# Substitutions in a nanobody against an AlpA family transcriptional regulator

Target, an AlpA family transcriptional regulator from Pseudomonadota: MQMDIDVATQRPHRLIRLAEVKYLSGLCRSAIYARIACGEFPAPRKLGRVSVWVEAEVDQWILDVAQTQKGGNL

Starting binder, a 116-residue nanobody (VHH): QLQLVESGGGLVQAGGSMRLSCAASGSFDSDVQGWHRQAPGKQRELVAAIIGDETYYDDSVKGRFTISRDNTKNTVYLQMNSLKVEDTAVYYCARKRSSDYKTQYWGQGTQVTVSS

Folding the sequences together gives this model.
Amino acid sequence: MQMDIDVATQRPHRLIRLAEVKYLSGLCRSAIYARIACGEFPAPRKLGRVSVWVEAEVDQWILDVAQTQKGGNL
Amino acid sequence: QLQLVESGGGLVQAGGSMRLSCAASGSFDSDVQGWHRQAPGKQRELVAAIIGDETYYDDSVKGRFTISRDNTKNTVYLQMNSLKVEDTAVYYCARKRSSDYKTQYWGQGTQVTVSS
Repeated sequence: MQMDIDVATQRPHRLIRLAEVKYLSGLCRSAIYARIACGEFPAPRKLGRVSVWVEAEVDQWILDVAQTQKGGNL
Repeated sequence: QLQLVESGGGLVQAGGSMRLSCAASGSFDSDVQGWHRQAPGKQRELVAAIIGDETYYDDSVKGRFTISRDNTKNTVYLQMNSLKVEDTAVYYCARKRSSDYKTQYWGQGTQVTVSS
């Protein structure tokens, strides 16, 4: 079976770890966990002994932050 | 019904110790549990949290407070040592219901008063 790959329209679903979350979000570890505890960042899931994030949830958080910044600084 | 009940607060002298408990009724989908506090005239602030197997502490309490949990009792604890007058506040436990990161359940709060 041959799949057509169109990265722009068929983005793969990914589980990512803290290092990639830091890279995507621009936040340090301490800030990520503080925001999670305050309901301000997506929480990880446990996959065995590791914590993983759903990349799409982190991406949505980025969009939400960008939308909150519309119209200037708070 | 999902409910959180704090207990263990009260009056304590500076330098003393106190343990807060937060018992949950019902099931929660998430491993995010935390303690927050609100002093008079201040905004509510995060004190400590458990997120999966990781812990977080605010710098003002690091080394003095310890968060822990007992999953068999569905209870989260905050052990507070070397208490300072500045720790005087209403302490609230919080727990996330699901992977929706914006929704948290809150307890009613318990007063901690630290006298000099």

The target site includes a helix carrying Arg29, Tyr33, Ala34, Ile36, Ala37 and Cys38, a loop from Gly39 to Pro44, and a strand bearing Arg45 and Lys46. Trp61 and Asp64 lie on another helix. The nanobody faces this surface with all three CDRs and its framework residue Leu46.

Numbering is sequential along each chain and follows no antibody scheme. Each variant is compared with the baseline, the best design at that point. All structures and binding effects here come from computation rather than measurement.

## V32M and I51M

Together, V32M in CDR1 and I51M in CDR2 are computed to be strongly unfavorable. In the baseline, binder Val32 rests on target Ile36, and binder Ile51 sits against target Tyr33, Ile36 and Pro44. Methionine is also hydrophobic, but may fit less well than these compact, branched side chains. The variant has no reliable pose, and the two effects cannot be separated.

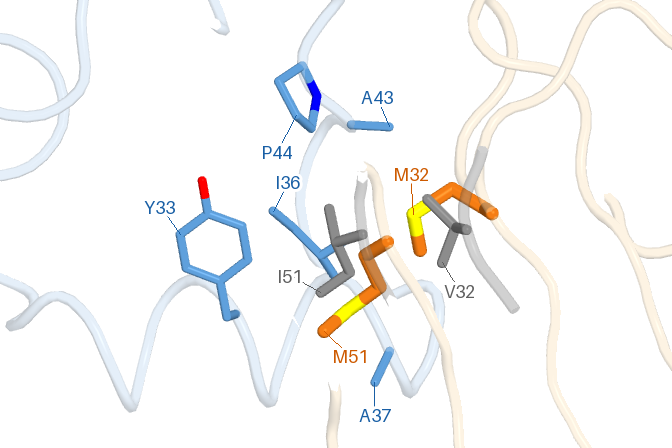
V32M and I51M near target Tyr33, Ile36 and Pro44, with old side chains gray, new ones orange and target residues blue. Dashes in these pictures mark polar contacts in a single prediction; only those that persist from model to model count as bonds in the text.

## Y101T

Y101T, in CDR3, underperforms in silico. Binder Tyr101 lies across target Gly39, Glu40, Phe41 and Pro42 and reaches Trp61. Threonine is probably too small to cover this patch, though its placement is uncertain.

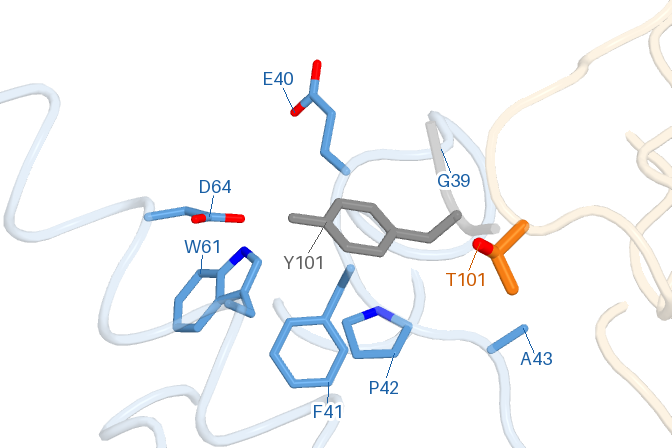
Y101T beside target Gly39 to Ala43, Trp61 and Asp64.

## Y101L

The Y101L substitution is computed to be unfavorable. Leucine offers the target loop a sizeable nonpolar group but no flat ring, and no dependable pose emerges. Hydrophobicity alone seems insufficient here.

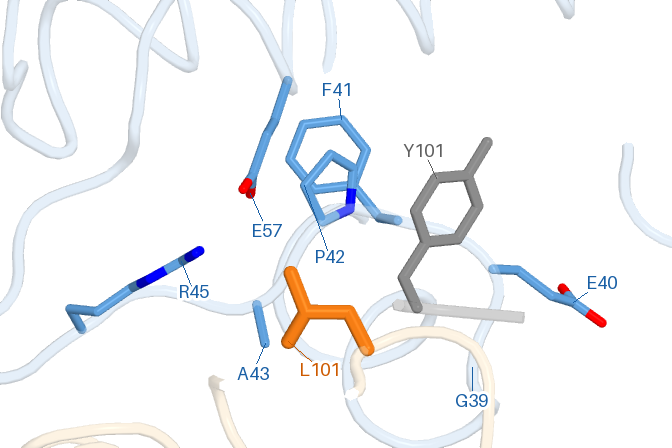
Y101L with target Gly39 to Ala43 and Arg45.

## S99N and Y101I

Pairing S99N with Y101I in CDR3 gives a variant that underperforms in silico. Binder Ser99 only grazes target Arg45 and Glu57, whereas Tyr101 makes broad contact. Loss of the ring is the likelier cause, but the complex is too uncertain to exclude a role for the asparagine.

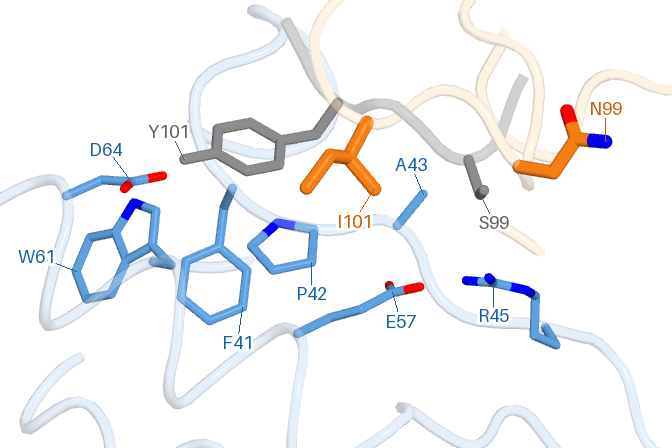
S99N and Y101I near target Phe41, Pro42, Arg45 and Glu57.

## Y101M

With Y101M, the computed effect is unfavorable. A flexible methionine could in principle adapt to target Phe41 and Pro42, yet the binder finds no convincing placement. The rigid face of tyrosine may suit them better, as aromatic rings often stack well on proline.

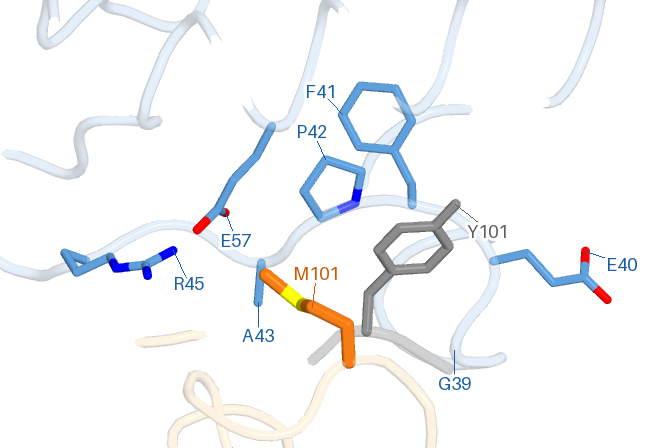
Y101M alongside target Gly39 to Ala43.

## V32K

V32K, in CDR1, underperforms by a wide margin in silico. It replaces a small nonpolar neighbor of target Ile36 with a long, charged one. The new contacts are uncertain, but burying a charge without a partner would plausibly be costly.

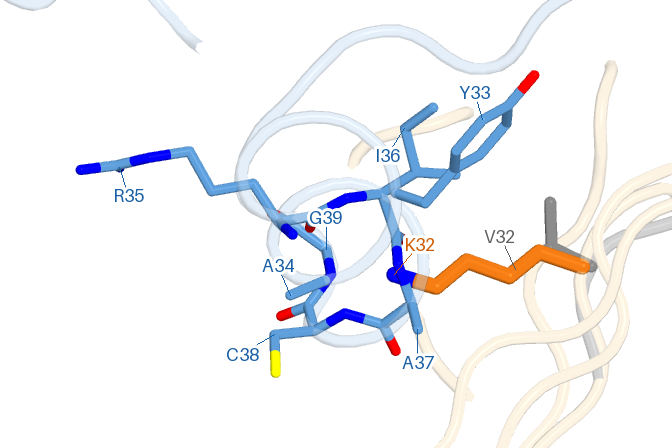
V32K laid onto the earlier design's pose, beside target Tyr33 to Gly39.

## I51T and Y101R

The combination of I51T and Y101R is computed to be highly unfavorable. It shrinks and polarizes the CDR2 side chain facing target Tyr33, Ile36 and Pro44, and swaps the CDR3 ring for a flexible cation. Both packing patches may suffer, although no trustworthy pose shows how.

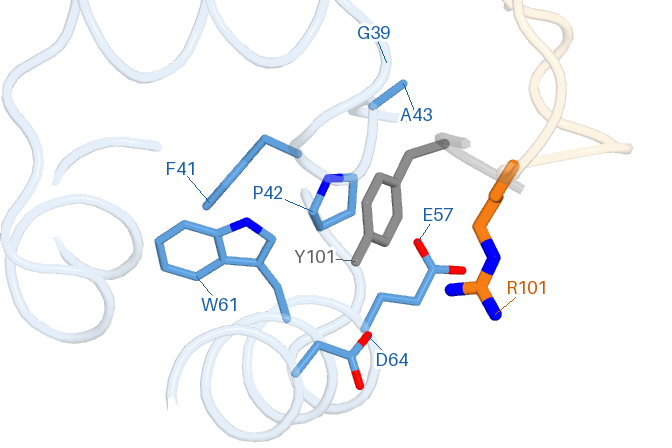
Y101R near target Phe41, Pro42, Trp61 and Asp64.

## K102Y

In silico, the CDR3 substitution K102Y greatly underperforms the baseline. Binder Lys102 forms a salt bridge with target Asp64, which neutral tyrosine cannot reproduce. The ring may also be hard to accommodate, but the variant's geometry is unresolved.

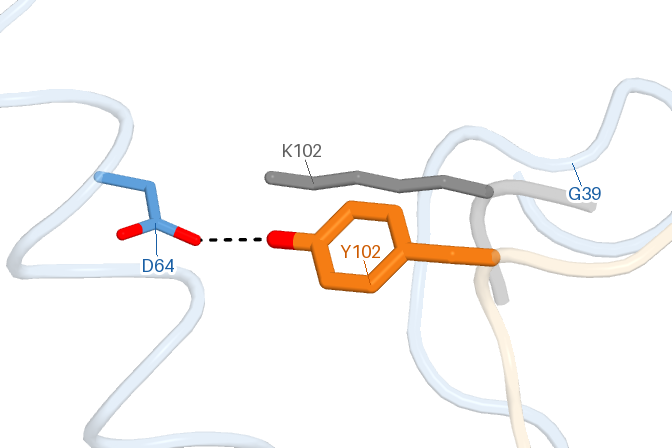
K102Y with target Gly39 and Asp64.

## T103K and Q104P

T103K and Q104P, adjacent in CDR3, are computed to be unfavorable as a pair. Binder Thr103 has no consistent target contact, while Gln104 hydrogen-bonds to the backbone of target Ala37. Proline cannot donate that bond and may distort the loop. Without a reliable pose, an effect of the added lysine also remains possible.

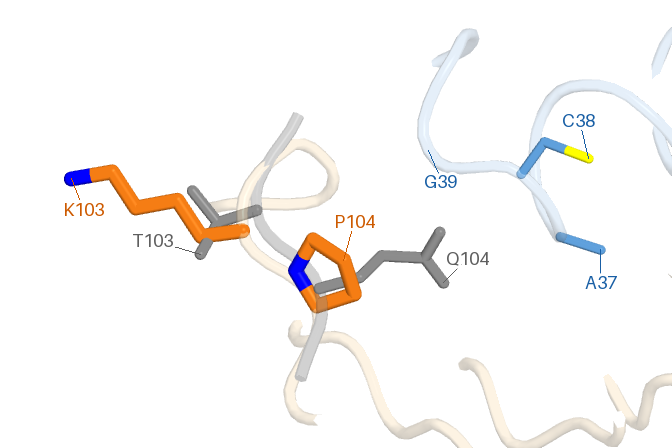
T103K and Q104P near target Ala37, Cys38 and Gly39.

## I51G and K102D

The variant carrying I51G and K102D underperforms severely in silico. Glycine removes the CDR2 side chain that meets target Tyr33, Ile36 and Pro44, and aspartate reverses the charge facing target Asp64. A cavity and charge repulsion are both plausible, though the binder cannot be placed with confidence.

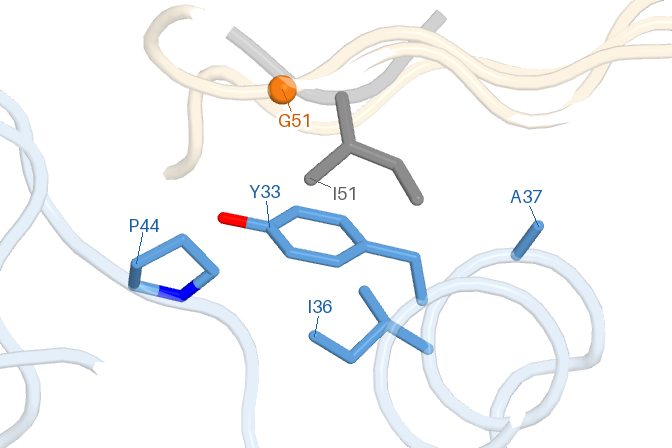
I51G beside target Tyr33, Ile36, Ala37 and Pro44.

## Y101Q

Y101Q is computed to be unfavorable. Glutamine retains hydrogen-bonding ability but lacks the aromatic surface that covers the target loop, and its own contacts are undetermined. A polar tip apparently does not replace the ring.

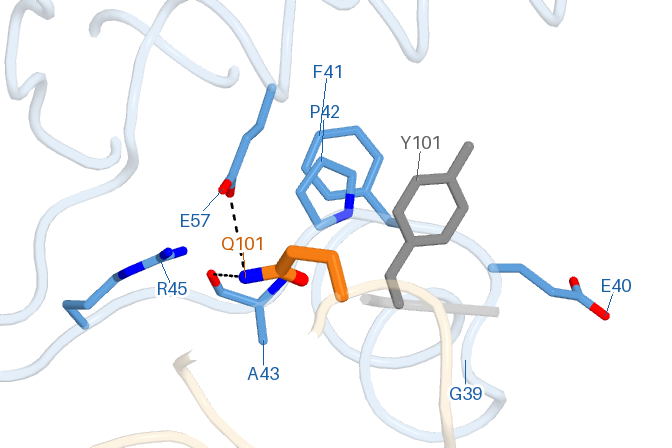
Y101Q with target Gly39 to Ala43, Arg45 and Glu57.

## K102T

K102T underperforms in silico. Short, neutral threonine cannot keep the salt bridge to target Asp64. The pose is uncertain, but this result and K102Y together suggest that positive charge is useful here.

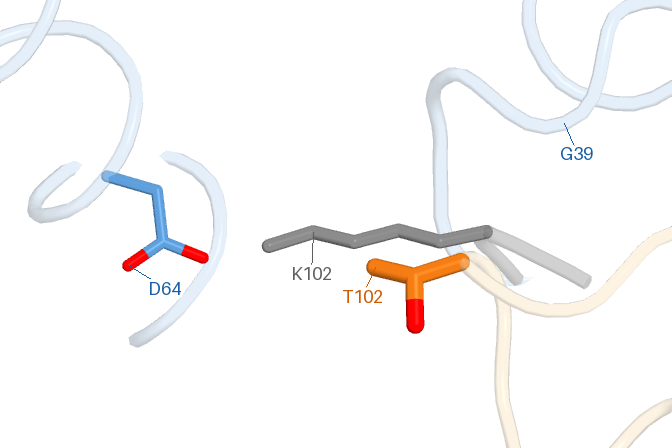
K102T near target Gly39 and Asp64.

## D31S and Y101D

Combining D31S in CDR1 with Y101D in CDR3 is computed to be unfavorable. Binder Asp31 only brushes target Lys46. An aspartate at binder position 101 gives up the ring and could bring negative charge near target Glu40. No clear pose supports that reading, and neither substitution is isolated.

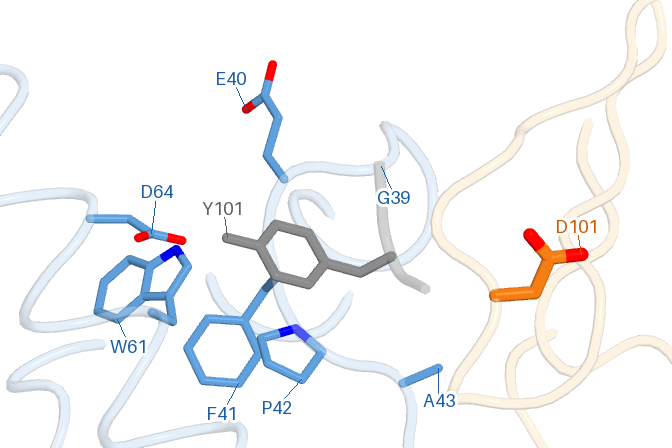
Y101D superimposed on the earlier design's pose, with target Gly39 to Ala43 and Trp61.

## E54D

E54D, in CDR2, outperforms the baseline in silico. Binder Glu54 forms a salt bridge with target Arg29 and leans on Tyr33. The shorter Asp54 loses that bridge but hydrogen-bonds to target Tyr33 while still resting against it, and binder Tyr56 gains contact with the same ring. A closer fit around this tyrosine appears to outweigh the lost ion pair. E54D is carried forward as the new baseline.

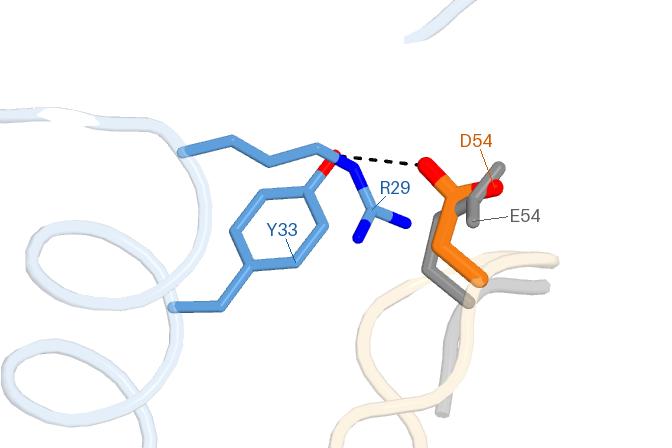
E54D with target Arg29 and Tyr33.

## D54M

On that baseline, D54M is computed to be strongly unfavorable. Methionine removes the carboxylate that bonds to target Tyr33, and with it the negative charge near target Arg29. No credible pose results. Since glutamate and aspartate both support a defined interface, the position seems to prefer an acid.

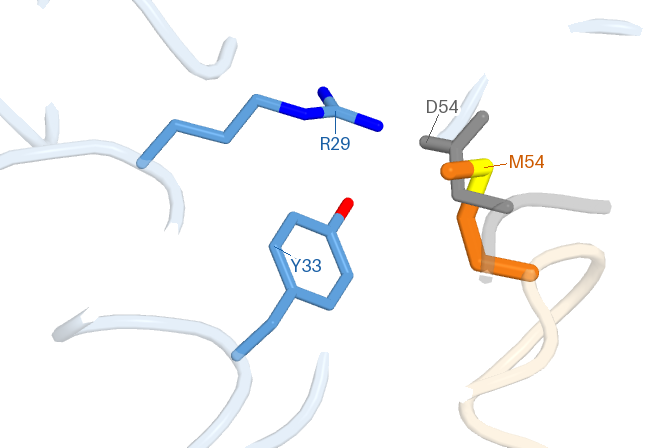
D54M beside target Arg29 and Tyr33.

## G52L and K102R

G52L in CDR2 and K102R in CDR3 together outperform the baseline in silico. Binder Gly52 has no lasting target contact, whereas Leu52 reaches target Pro44, Arg45, Lys46 and Ser51. In the E54D baseline, binder Lys102 merely skims target Gly39, and Arg102 restores the salt bridge to target Asp64.

Elsewhere, binder Lys96 and Ser98 gain hydrogen bonds to the target backbone at Ala37 and Pro44, respectively, while binder Gln104 loses its bond to target Ala37. Leucine probably fills unused space, and arginine's longer reach may steady the ion pair, but neither can be credited alone. Both join the baseline.

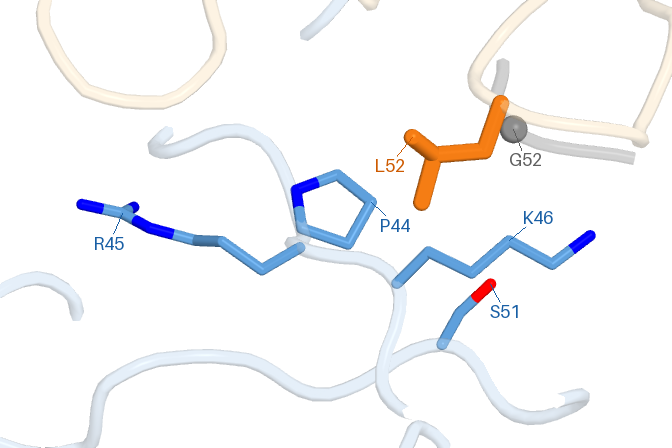
G52L among target Pro44, Arg45, Lys46 and Ser51.

## Q104I

The CDR3 substitution Q104I is computed to be favorable. In the current baseline, binder Gln104 hydrogen-bonds to the backbone of target Gly39. Ile104 instead settles against target Cys38. Binder Lys96 trades its hydrogen bond to target Ala37 for packing there, and binder Val32 loses contact with target Ile36. The nonpolar end of this target helix may suit a hydrophobic partner better than a polar one. Q104I is kept.

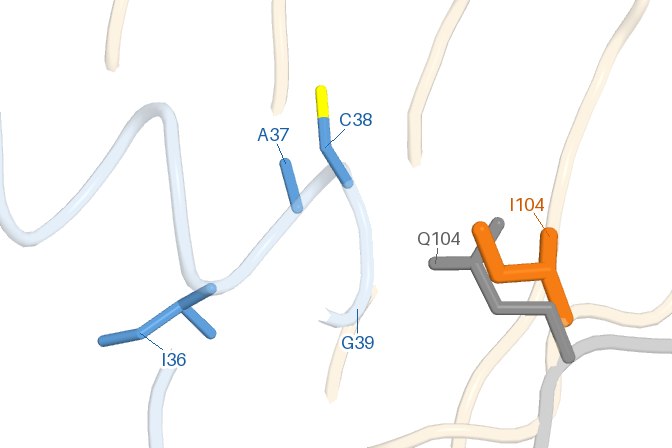
Q104I near target Ile36, Ala37, Cys38 and Gly39.

## The resulting design

The best design overall carries G52L, E54D, K102R and Q104I. It far outperforms the starting nanobody in silico, and its interface is predicted with confidence.

Final sequence: QLQLVESGGGLVQAGGSMRLSCAASGSFDSDVQGWHRQAPGKQRELVAAIILDDTYYDDSVKGRFTISRDNTKNTVYLQMNSLKVEDTAVYYCARKRSSDYRTIYWGQGTQVTVSS

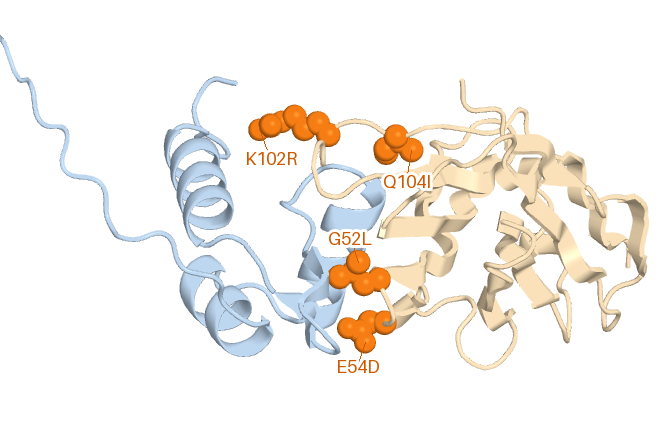
The whole final complex, with the target pale blue, the binder pale orange and side chains that differ from the start as orange spheres.

## What this target wants from a binder

The predictions favor nonpolar cover along the target helix from Tyr33 to Cys38, supplied by binder Val32, Leu46, Ile51, Tyr56 and Ile104. Over the target loop from Gly39 to Pro42, they favor keeping binder Tyr101. Every variant replacing it underperforms, although none tests another aromatic residue.

Around that packing, the predictions favor a short acid at binder position 54 for target Tyr33 and a long, positive side chain at binder position 102 for target Asp64. Binder Leu52 extends the interface onto the target strands, though its computed benefit is seen only together with Arg102. Binder Asp53 pairs with target Lys46, and binder Ser98 bonds to the backbone of target Pro44, but neither is tested by substitution.

In the binder, the predictions argue against lysine at 32, methionine at 54, a non-aromatic residue at 101 and loss of positive charge at 102. Replacing Ile51 or putting proline at 104 also looks risky, on the evidence of paired substitutions only.